# Fitting a nanobody to a tetratricopeptide repeat protein

A surface that mixes oily and polar side chains poses a chemical problem: a binder must cover the hydrophobic groups without depriving their polar neighbors of hydrogen bonds. A nanobody faces such a surface on this tetratricopeptide repeat protein from Clostridioides difficile.

Target sequence: MNFDGFPGYSDTTYNALDSINKSLKYLDKNDSDYKKNASNIYNLKGVILMFHKRFDEAQQYLNKALYFNKDNEDPKYNLNTIKNI

Starting nanobody: DVQLVESGGGLVQAGGSLRVSCAASGRTRSILLMGWFRQAPGKEREFVAAIIWSDGKTYYADSVKGRFTISRDSAKNTVYLQMNSLKPEDTAVYYCAANIAFAPGMVGRVGFYLYWGQGTQVTVSS

In silico complex, binder last:
């Protein structure tokens, strides 16, 4: 079996963005991990936008991920990728 | 775009060692994450190991920790998987995978990776 069973990201990423936005909406702001969780979710939103080649929008959310947690390394890796594209 | 070609698979006796390689070509400047997955007959493709290209940080499935080592040669755009202390249950087709982004908890997910090689067979005999 040729493993090309990965769906085209265009076919699933609209639903992924909707899921991400719902996750942000329902984060518990009283949770001691709220800022860490928000940072990770904004990073993922940026990543999905990168897969769609929406790099200006992706950069905005990756920077927002850093706003919530300046020590999060993941958006730093992803921002560097955008510079190399 | 990005093309990945695995090599180095073969037949090896249990307890032995083998190194598989994955060469990347094309638009390789955008690659951030490279990794290895494997698929045994009748099973789902499963995560083995991954490396962040820029700083060499590595990730391993629990089943291979201490036995397998992922490494990179940036001059050759190549990643390696050194497999020691091989067991029959390591028998699988080993696939190289690559991605342009990183997110927590996604490094082991097949659906996270954009580029795939065609695989190389590793067979471990008793």
């Amino acid at each position: 079996m040729n493993f090309d069973g990965f769906p085209g990201y265009s076919d699933t990423t609209y639903n992924a963005l909707d899921s991400i936005n719902k996750s942000l909406k329902y984060l518990d702001k009283n949770d001691s991990d709220y800022k860490k969780n928000a940072s990770n979710i904004y990073n993922l939103k940026g990543v999905i936008l990168m897969f769609h080649k929406r790099f200006d929008e992706a950069q905005q959310y990756l920077n927002k991920a850093l706003y919530f947690n300046k020590d999060n390394e993941d958006p730093k890796y992803n921002l560097n990728t955008i510079k190399n594209i | 775009d990005v093309q990945l070609v695995e090599s180095g698979g073969g037949l090896v006796q249990a307890g032995g060692s083998l190194r598989v390689s994955c060469a990347a070509s094309g638009r390789t400047r955008s690659i951030l994450l490279m990794g290895w997955f494997r698929q045994a007959p009748g099973k789902e493709r499963e995560f083995v190991a991954a490396i962040i290209w820029s700083d060499g940080k590595t990730y391993y499935a629990d089943s291979v920790k201490g036995r397998f080592t992922i490494s990179r040669d940036s001059a050759k755009n190549t990643v390696y998987l050194q497999m020691n202390s091989l067991k029959p249950e390591d028998t699988a087709v080993y696939y190289c995978a690559a991605n342009i982004a990183f997110a927590p908890g996604m490094v082991g997910r097949v659906g996270f990776y954009l580029y795939w090689g065609q695989g190389t067979q590793v067979t471990v005999s008793s």

Residues are numbered sequentially along each chain, not by an antibody scheme. All structures and binding outcomes here come from computation, and none is measured.

At the outset, the binder's CDR3 lies against the target's Val47, Met50 and Phe51, and its backbone hydrogen-bonds to the target's Asn43, Asn78 and Thr81. All three CDRs meet the target's Tyr77. Each mutant is built on the current lead, the best design so far, and its mutations carry forward only if it replaces that lead.

## N99S

When you put N99S into the binder, predicted affinity rises. In CDR3, Asn99 packs against the target's Phe51, whereas serine only grazes it. Lighter contact does not explain the gain, though a smaller side chain may let the loop settle more comfortably. This mutant becomes the current lead.

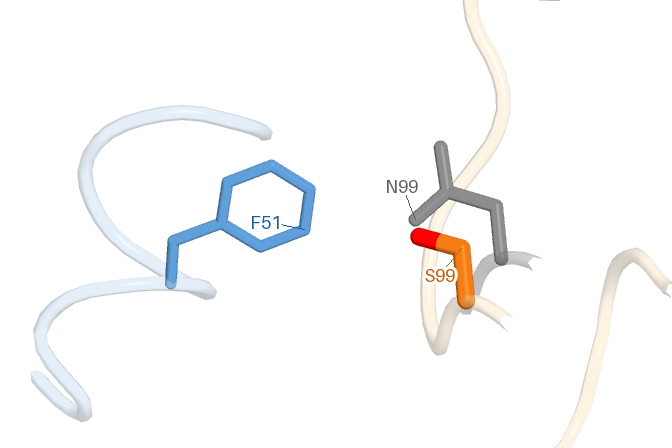
N99S beside the target's Phe51, with the old side chain gray, the new one orange and target residues blue. Throughout, dashed lines are the polar contacts of just the one model drawn; some don't hold up in repeat predictions, and the text doesn't count them.

## L114M

With L114M installed, the nanobody is predicted to be an equivalent binder. Leu114 in CDR3 only brushes the target's Phe51 in the current lead. Flexible methionine packs on both Phe51 and Tyr9, and the binder's Gly111 gains a backbone hydrogen bond to Tyr9. These additions bring no clear advantage, so leucine stays.

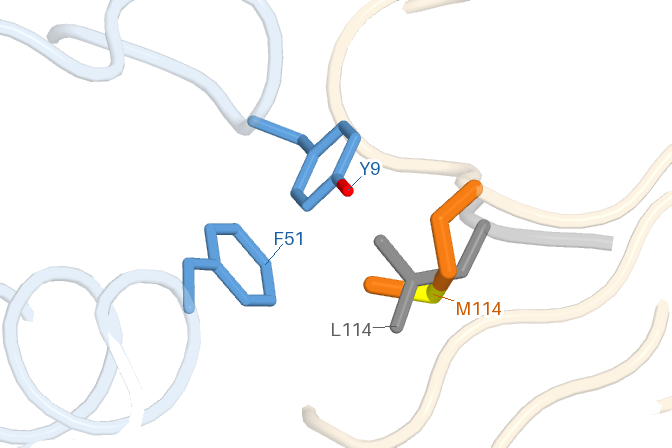
L114M with the target's Tyr9 and Phe51.

## L32E/F102I

L32E/F102I seems to leave predicted affinity intact. Glutamate at CDR1 position 32 packs on the target's Tyr77 as leucine does. Isoleucine at CDR3 position 102 retains the packing on Asp74 and Tyr77 and the backbone hydrogen bonds to Asn43 and Asn78, suggesting that a ring is dispensable here. The binder's Pro104 also reaches the target's Asn40, but the lead is unchanged.

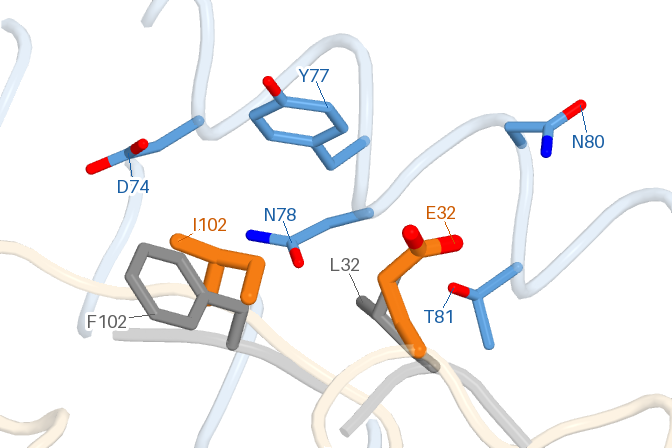
L32E/F102I with the target's Asp74, Tyr77, Asn78, Asn80 and Thr81.

## A101S

Put A101S into the binder and computed affinity falls. Ala101 in CDR3 nestles against the target's Val47, Met50 and Phe51, while the serine mutant has no reliable placement. A hydroxyl probably pays to shed water in this oily spot and finds no partner in return.

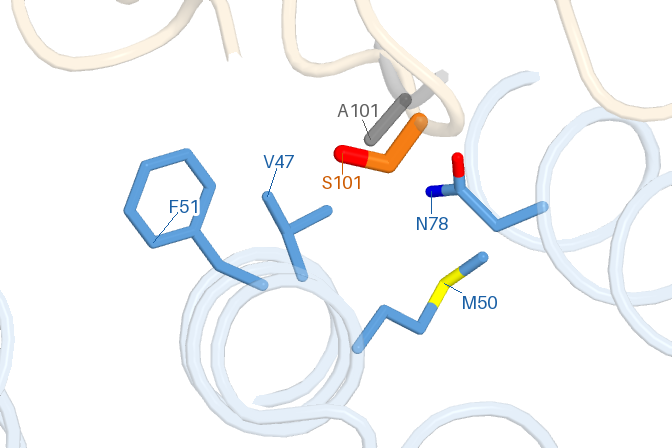
A101S with the target's Val47, Met50, Phe51 and Asn78.

## L32Y

With L32Y installed, the nanobody is expected to be a far inferior binder. Leu32 rests on the target's Tyr77, but with tyrosine the complex cannot be modelled convincingly. Since glutamate is tolerated alongside F102I, the likelier problem is the bulky, rigid ring rather than polarity.

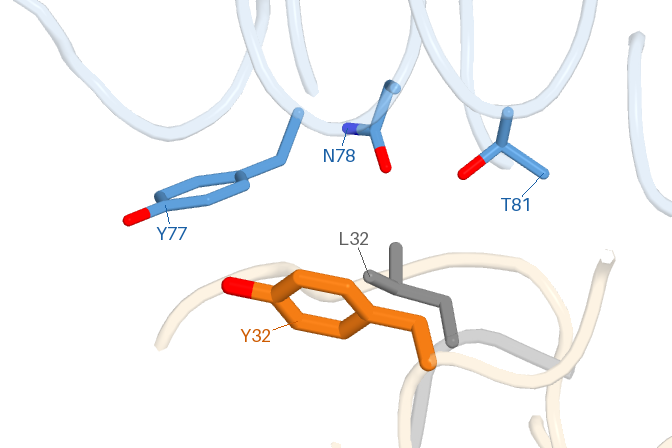
L32Y with the target's Tyr77, Asn78 and Thr81.

## I100V

I100V seems to diminish predicted affinity. Ile100 in CDR3 packs on the target's Phe51 and hydrogen-bonds through its backbone to Thr81. With valine, the binding mode becomes uncertain. Both residues branch at the beta carbon, so isoleucine's extra reach may be what matters.

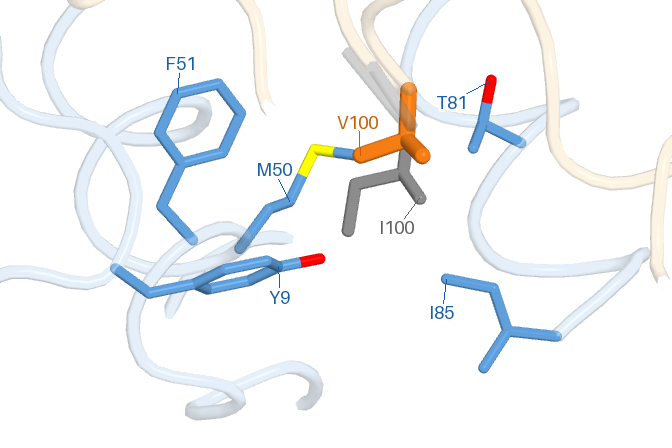
I100V with the target's Tyr9, Met50, Phe51, Thr81 and Ile85.

## M106Q

When you introduce M106Q, modelled affinity holds. Met106 in CDR3 skims the target's Leu44, and glutamine skims Phe3 instead. With so little contact, a polar chain of similar length apparently costs little. The lead keeps methionine.

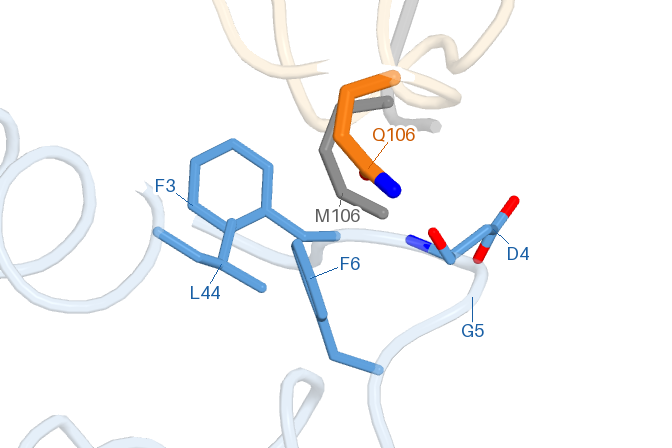
M106Q with the target's Phe3, Asp4, Gly5, Phe6 and Leu44.

## R109W/F112L

Carrying R109W/F112L, the nanobody is predicted to be a much poorer binder. In the lead's CDR3, Arg109 has no persistent target contact, while Phe112 packs on the target's Val47 and Phe51. The mutant yields no dependable complex. Losing that aromatic packing is a plausible cause, but the added tryptophan could also be responsible.

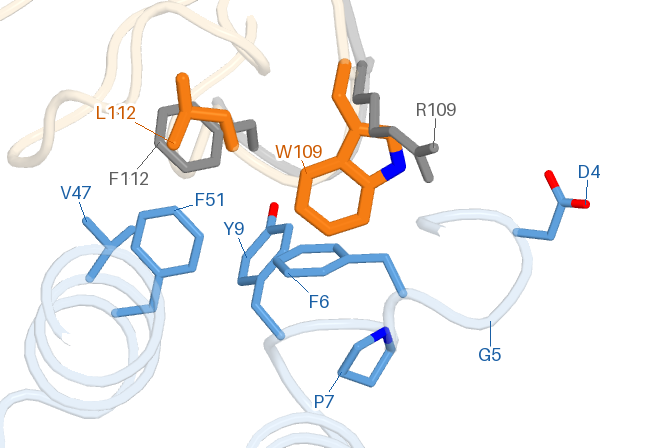
R109W/F112L with the target's Asp4, Gly5, Phe6, Pro7, Tyr9, Val47 and Phe51.

## D55L

D55L appears to lower computed affinity. Asp55 in CDR2 both packs on and hydrogen-bonds to the target's Tyr77. Leucine keeps only the packing, the binder shifts, and its Ile52 and Phe102 lose their hold on Tyr77. The hydrogen bond may help align these neighbors around the ring.

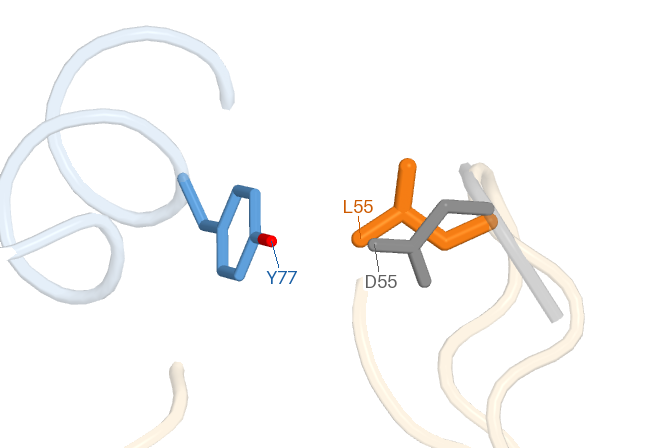
D55L beside the target's Tyr77.

## G111L

When you put G111L into the binder, predicted affinity stays about level. Gly111 in CDR3 makes no lasting contact in the lead, while leucine forms a backbone-to-backbone hydrogen bond with the target's Tyr9. That bond needs no side chain, and it also appears with L114M without a clear benefit. Glycine remains.

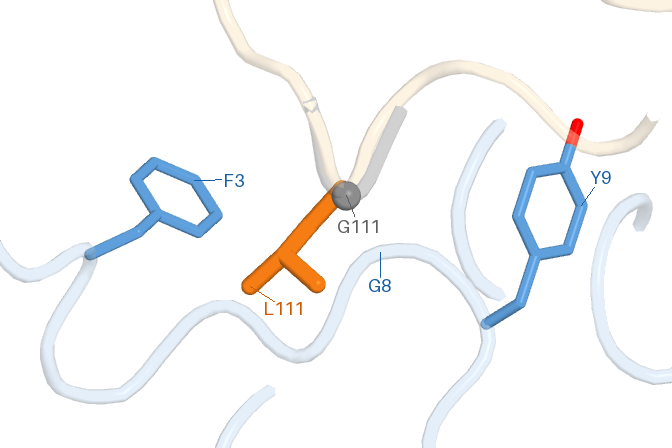
G111L with the target's Phe3, Gly8 and Tyr9.

## F102P

With F102P installed, the nanobody is expected to bind far more weakly. Phe102 packs on the target's Asp74 and Tyr77 and makes backbone hydrogen bonds to Asn43 and Asn78. The proline mutant has no credible docking. Proline lacks an amide hydrogen and restricts the backbone, so it probably disrupts the bonding that isoleucine preserves.

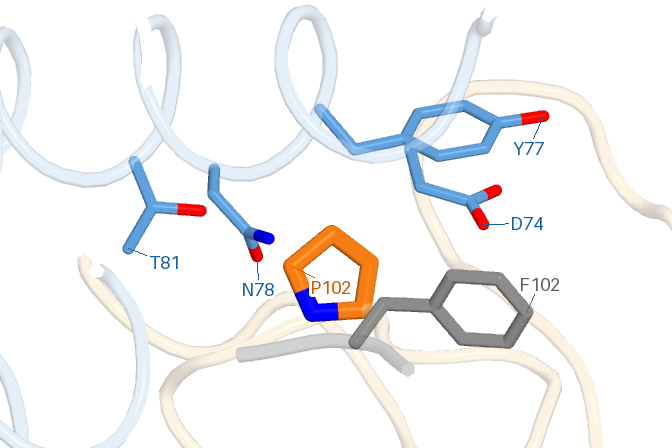
F102P laid onto the earlier design's pose, with the target's Asp74, Tyr77, Asn78 and Thr81.

## I52K

I52K seems to enhance predicted affinity. CDR2 position 52 trades packing on the target's Tyr77 for a salt bridge to Asp74, and the binder moves. Its Ser54 now packs on Tyr77 as Asp55 lets go, and its Ile100 leaves the target's Phe51 for Phe3 and Phe6. Charge pairing plausibly drives the gain, though the rearrangement may contribute. This mutant is the new lead.

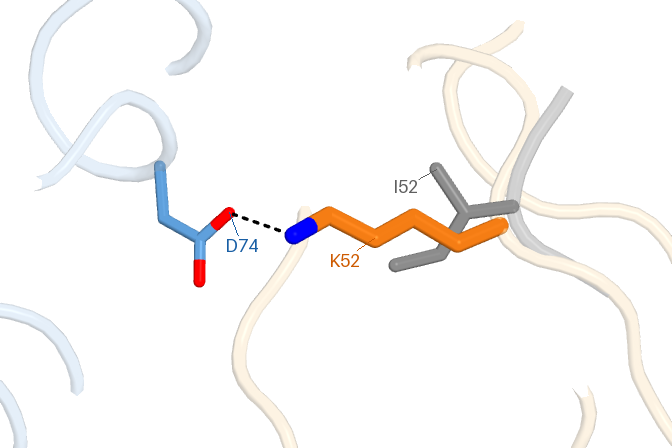
I52K beside the target's Asp74, with the old binder laid onto the new pose.

## A103V

Put A103V into the binder and modelled affinity drops sharply. Ala103 in CDR3 fits against the target's Leu44 and Val47, whereas valine leaves the binder's position unresolved. Valine suits the hydrophobic surroundings, so its branching probably demands more room than is available.

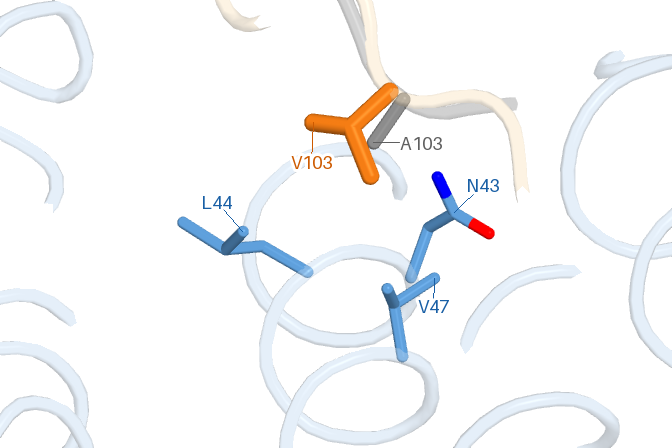
A103V with the target's Asn43, Leu44 and Val47.

## K52T

With K52T installed, the nanobody is predicted to be a far inferior binder. The lead's Lys52 pairs with the target's Asp74, and no trustworthy arrangement emerges with threonine. This short, neutral residue likely supplies neither lysine's salt bridge nor isoleucine's hydrophobic packing.

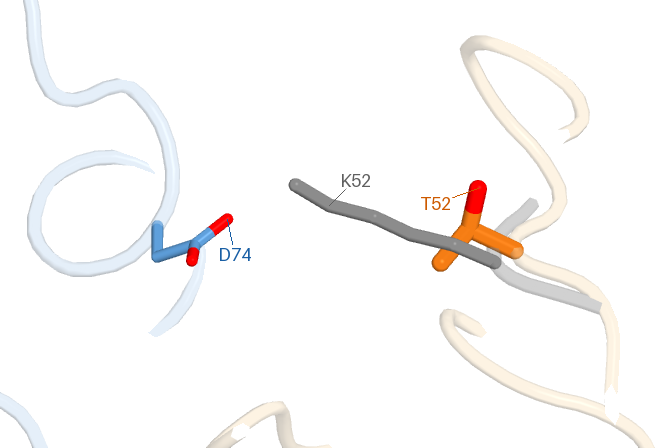
K52T laid onto the earlier design's pose, beside the target's Asp74.

## K52R/L114W

K52R/L114W seems to reduce computed affinity. Arginine keeps the positive charge but hardly reaches the target's Asp74. Position 114 leaves the target's Phe6 and Pro7, where leucine now sits, as tryptophan packs on Met50 and Phe51. The binder shifts, its Ala101 gaining the target's Val47 and its Ile100 losing Phe3 and Phe6. Either mutation could account for the decline.

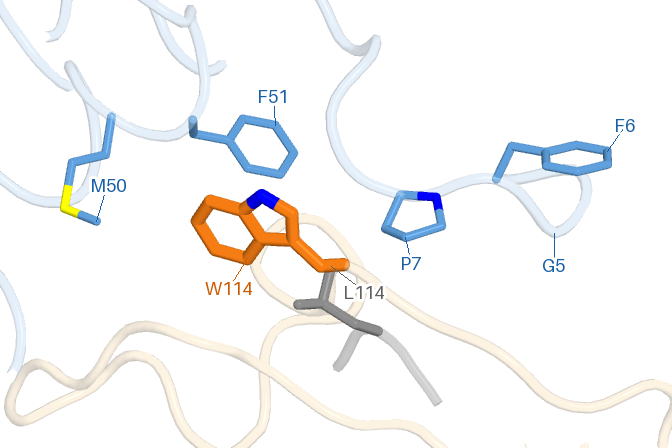
The L114W mutation with the target's Gly5, Phe6, Pro7, Met50 and Phe51.

## L114M with Lys52 present

When you put L114M into this lead, predicted affinity rises. Methionine packs on the target's Phe6 and Pro7 just as leucine does, so the contacts offer no explanation, although an unbranched chain may fit more easily. A mutation that was neutral earlier is favored in this pose, and it joins the lead.

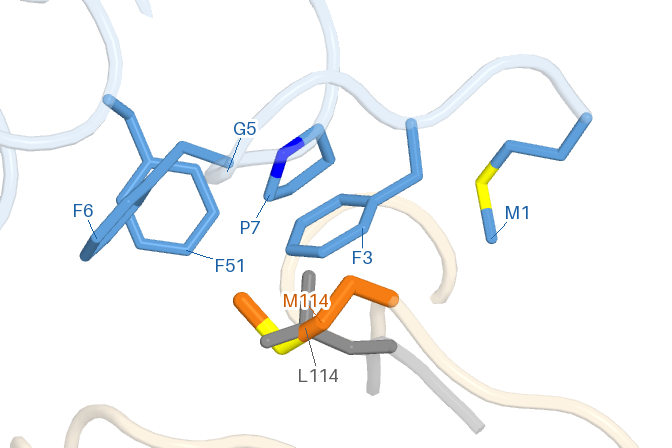
L114M with the target's Met1, Phe3, Gly5, Phe6, Pro7 and Phe51.

## K52I/P104E

With K52I/P104E installed, the nanobody is expected to be a superior binder. Position 52 gives up the salt bridge to the target's Asp74 and returns to Tyr77. In CDR3, Pro104 only grazes Asp74, whereas Glu104 hydrogen-bonds to it through the backbone, plausibly using the amide hydrogen that proline lacks.

The pose shifts again. The binder's Ser30 and Leu32 gain packing on the target's Ile85 and Thr81 respectively, and its Asp55 regains the hydrogen bond to Tyr77. Meanwhile, its Ser54 leaves Tyr77 and its Ile100 leaves Thr81. Neither mutation can be credited alone, and both enter the lead.

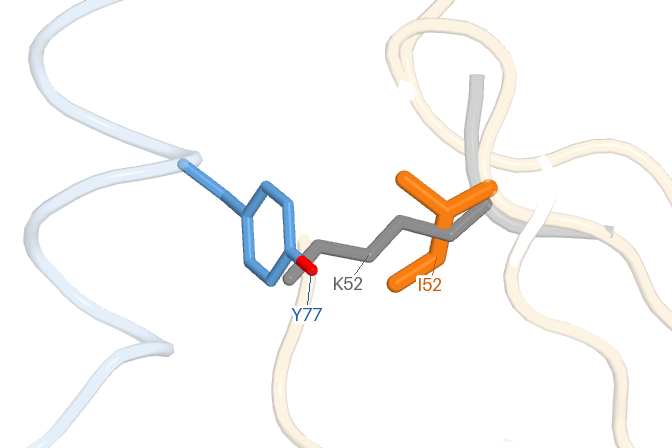
The K52I mutation beside the target's Tyr77, with the old binder laid onto the new pose.

## S99I

S99I seems to diminish predicted affinity greatly. Ser99 lightly touches the target's Phe51, but isoleucine makes no stable contact. The binder's Leu32, Met106 and Phe112 also lose packing on the target's Thr81, Leu44 and Phe6, respectively. As serine also outperforms asparagine, a larger residue here probably distorts CDR3.

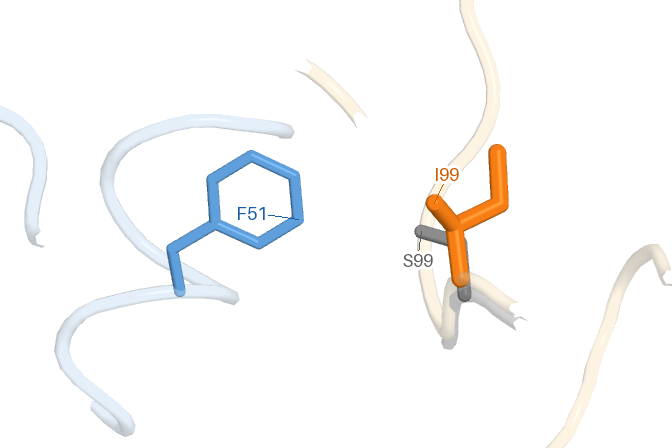
S99I beside the target's Phe51.

## K57W

When you introduce K57W, computed affinity falls. Lys57 in CDR2 just brushes the target's Tyr77, and tryptophan finds no consistent partner. So slight a contact does not readily explain the loss, and the lead keeps lysine.

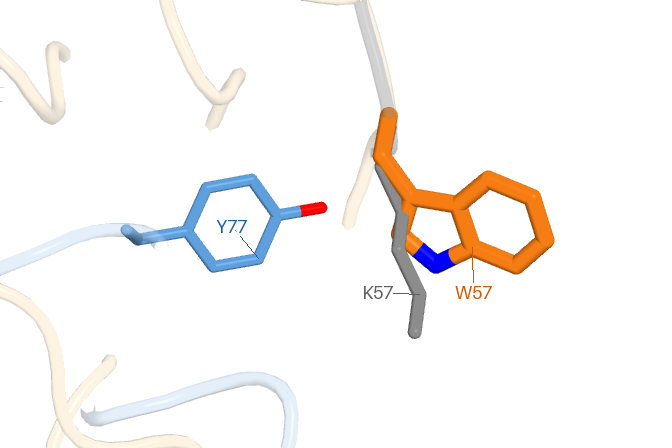
K57W beside the target's Tyr77.

## What the predictions favor for this target

The best design carries N99S, P104E and L114M, with position 52 back at isoleucine. It is predicted to bind far better than the starting nanobody, through a confidently modelled interface.

Final nanobody: DVQLVESGGGLVQAGGSLRVSCAASGRTRSILLMGWFRQAPGKEREFVAAIIWSDGKTYYADSVKGRFTISRDSAKNTVYLQMNSLKPEDTAVYYCAASIAFAEGMVGRVGFYMYWGQGTQVTVSS

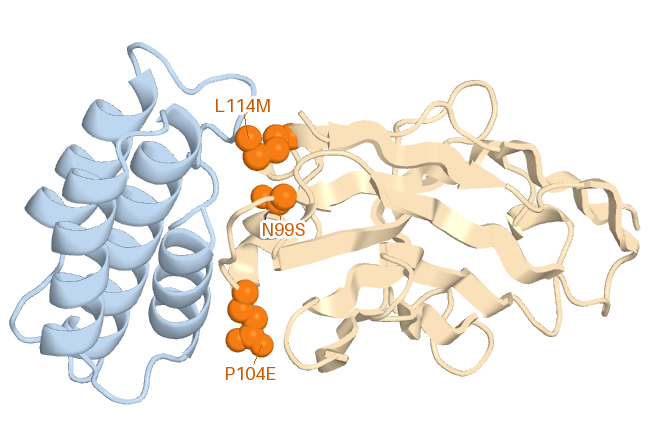
The final complex, with the target pale blue, the binder pale orange and side chains that differ from the start as orange spheres.

The predictions favor a closely sized hydrophobic CDR3 over the target's Val47, Met50 and Phe51. The binder's Ile100, Ala101 and Phe112 cover this patch, with Met114 spanning the target's Phe51 and Tyr9. Small residues are preferred nearby: serine at binder position 99 and alanine at 103.

On the polar side, they favor a binder backbone free to hydrogen-bond, at position 102 to the target's Asn43 and Asn78 and at 104 to Asp74. The target's Tyr77 is best surrounded by the binder's Leu32, Ile52 and Phe102, with Asp55 providing a hydrogen bond. Lys52 paired with the target's Asp74 supports an alternative pose.

The predictions discourage extra bulk at binder positions 99 and 103, large rings at 32 and 57, a shorter chain at 100, a hydroxyl at 101, proline at 102, threonine at 52 and loss of the hydrogen bond at 55. Throughout, they favor matching each side chain to its space and pose over simply adding hydrophobic surface.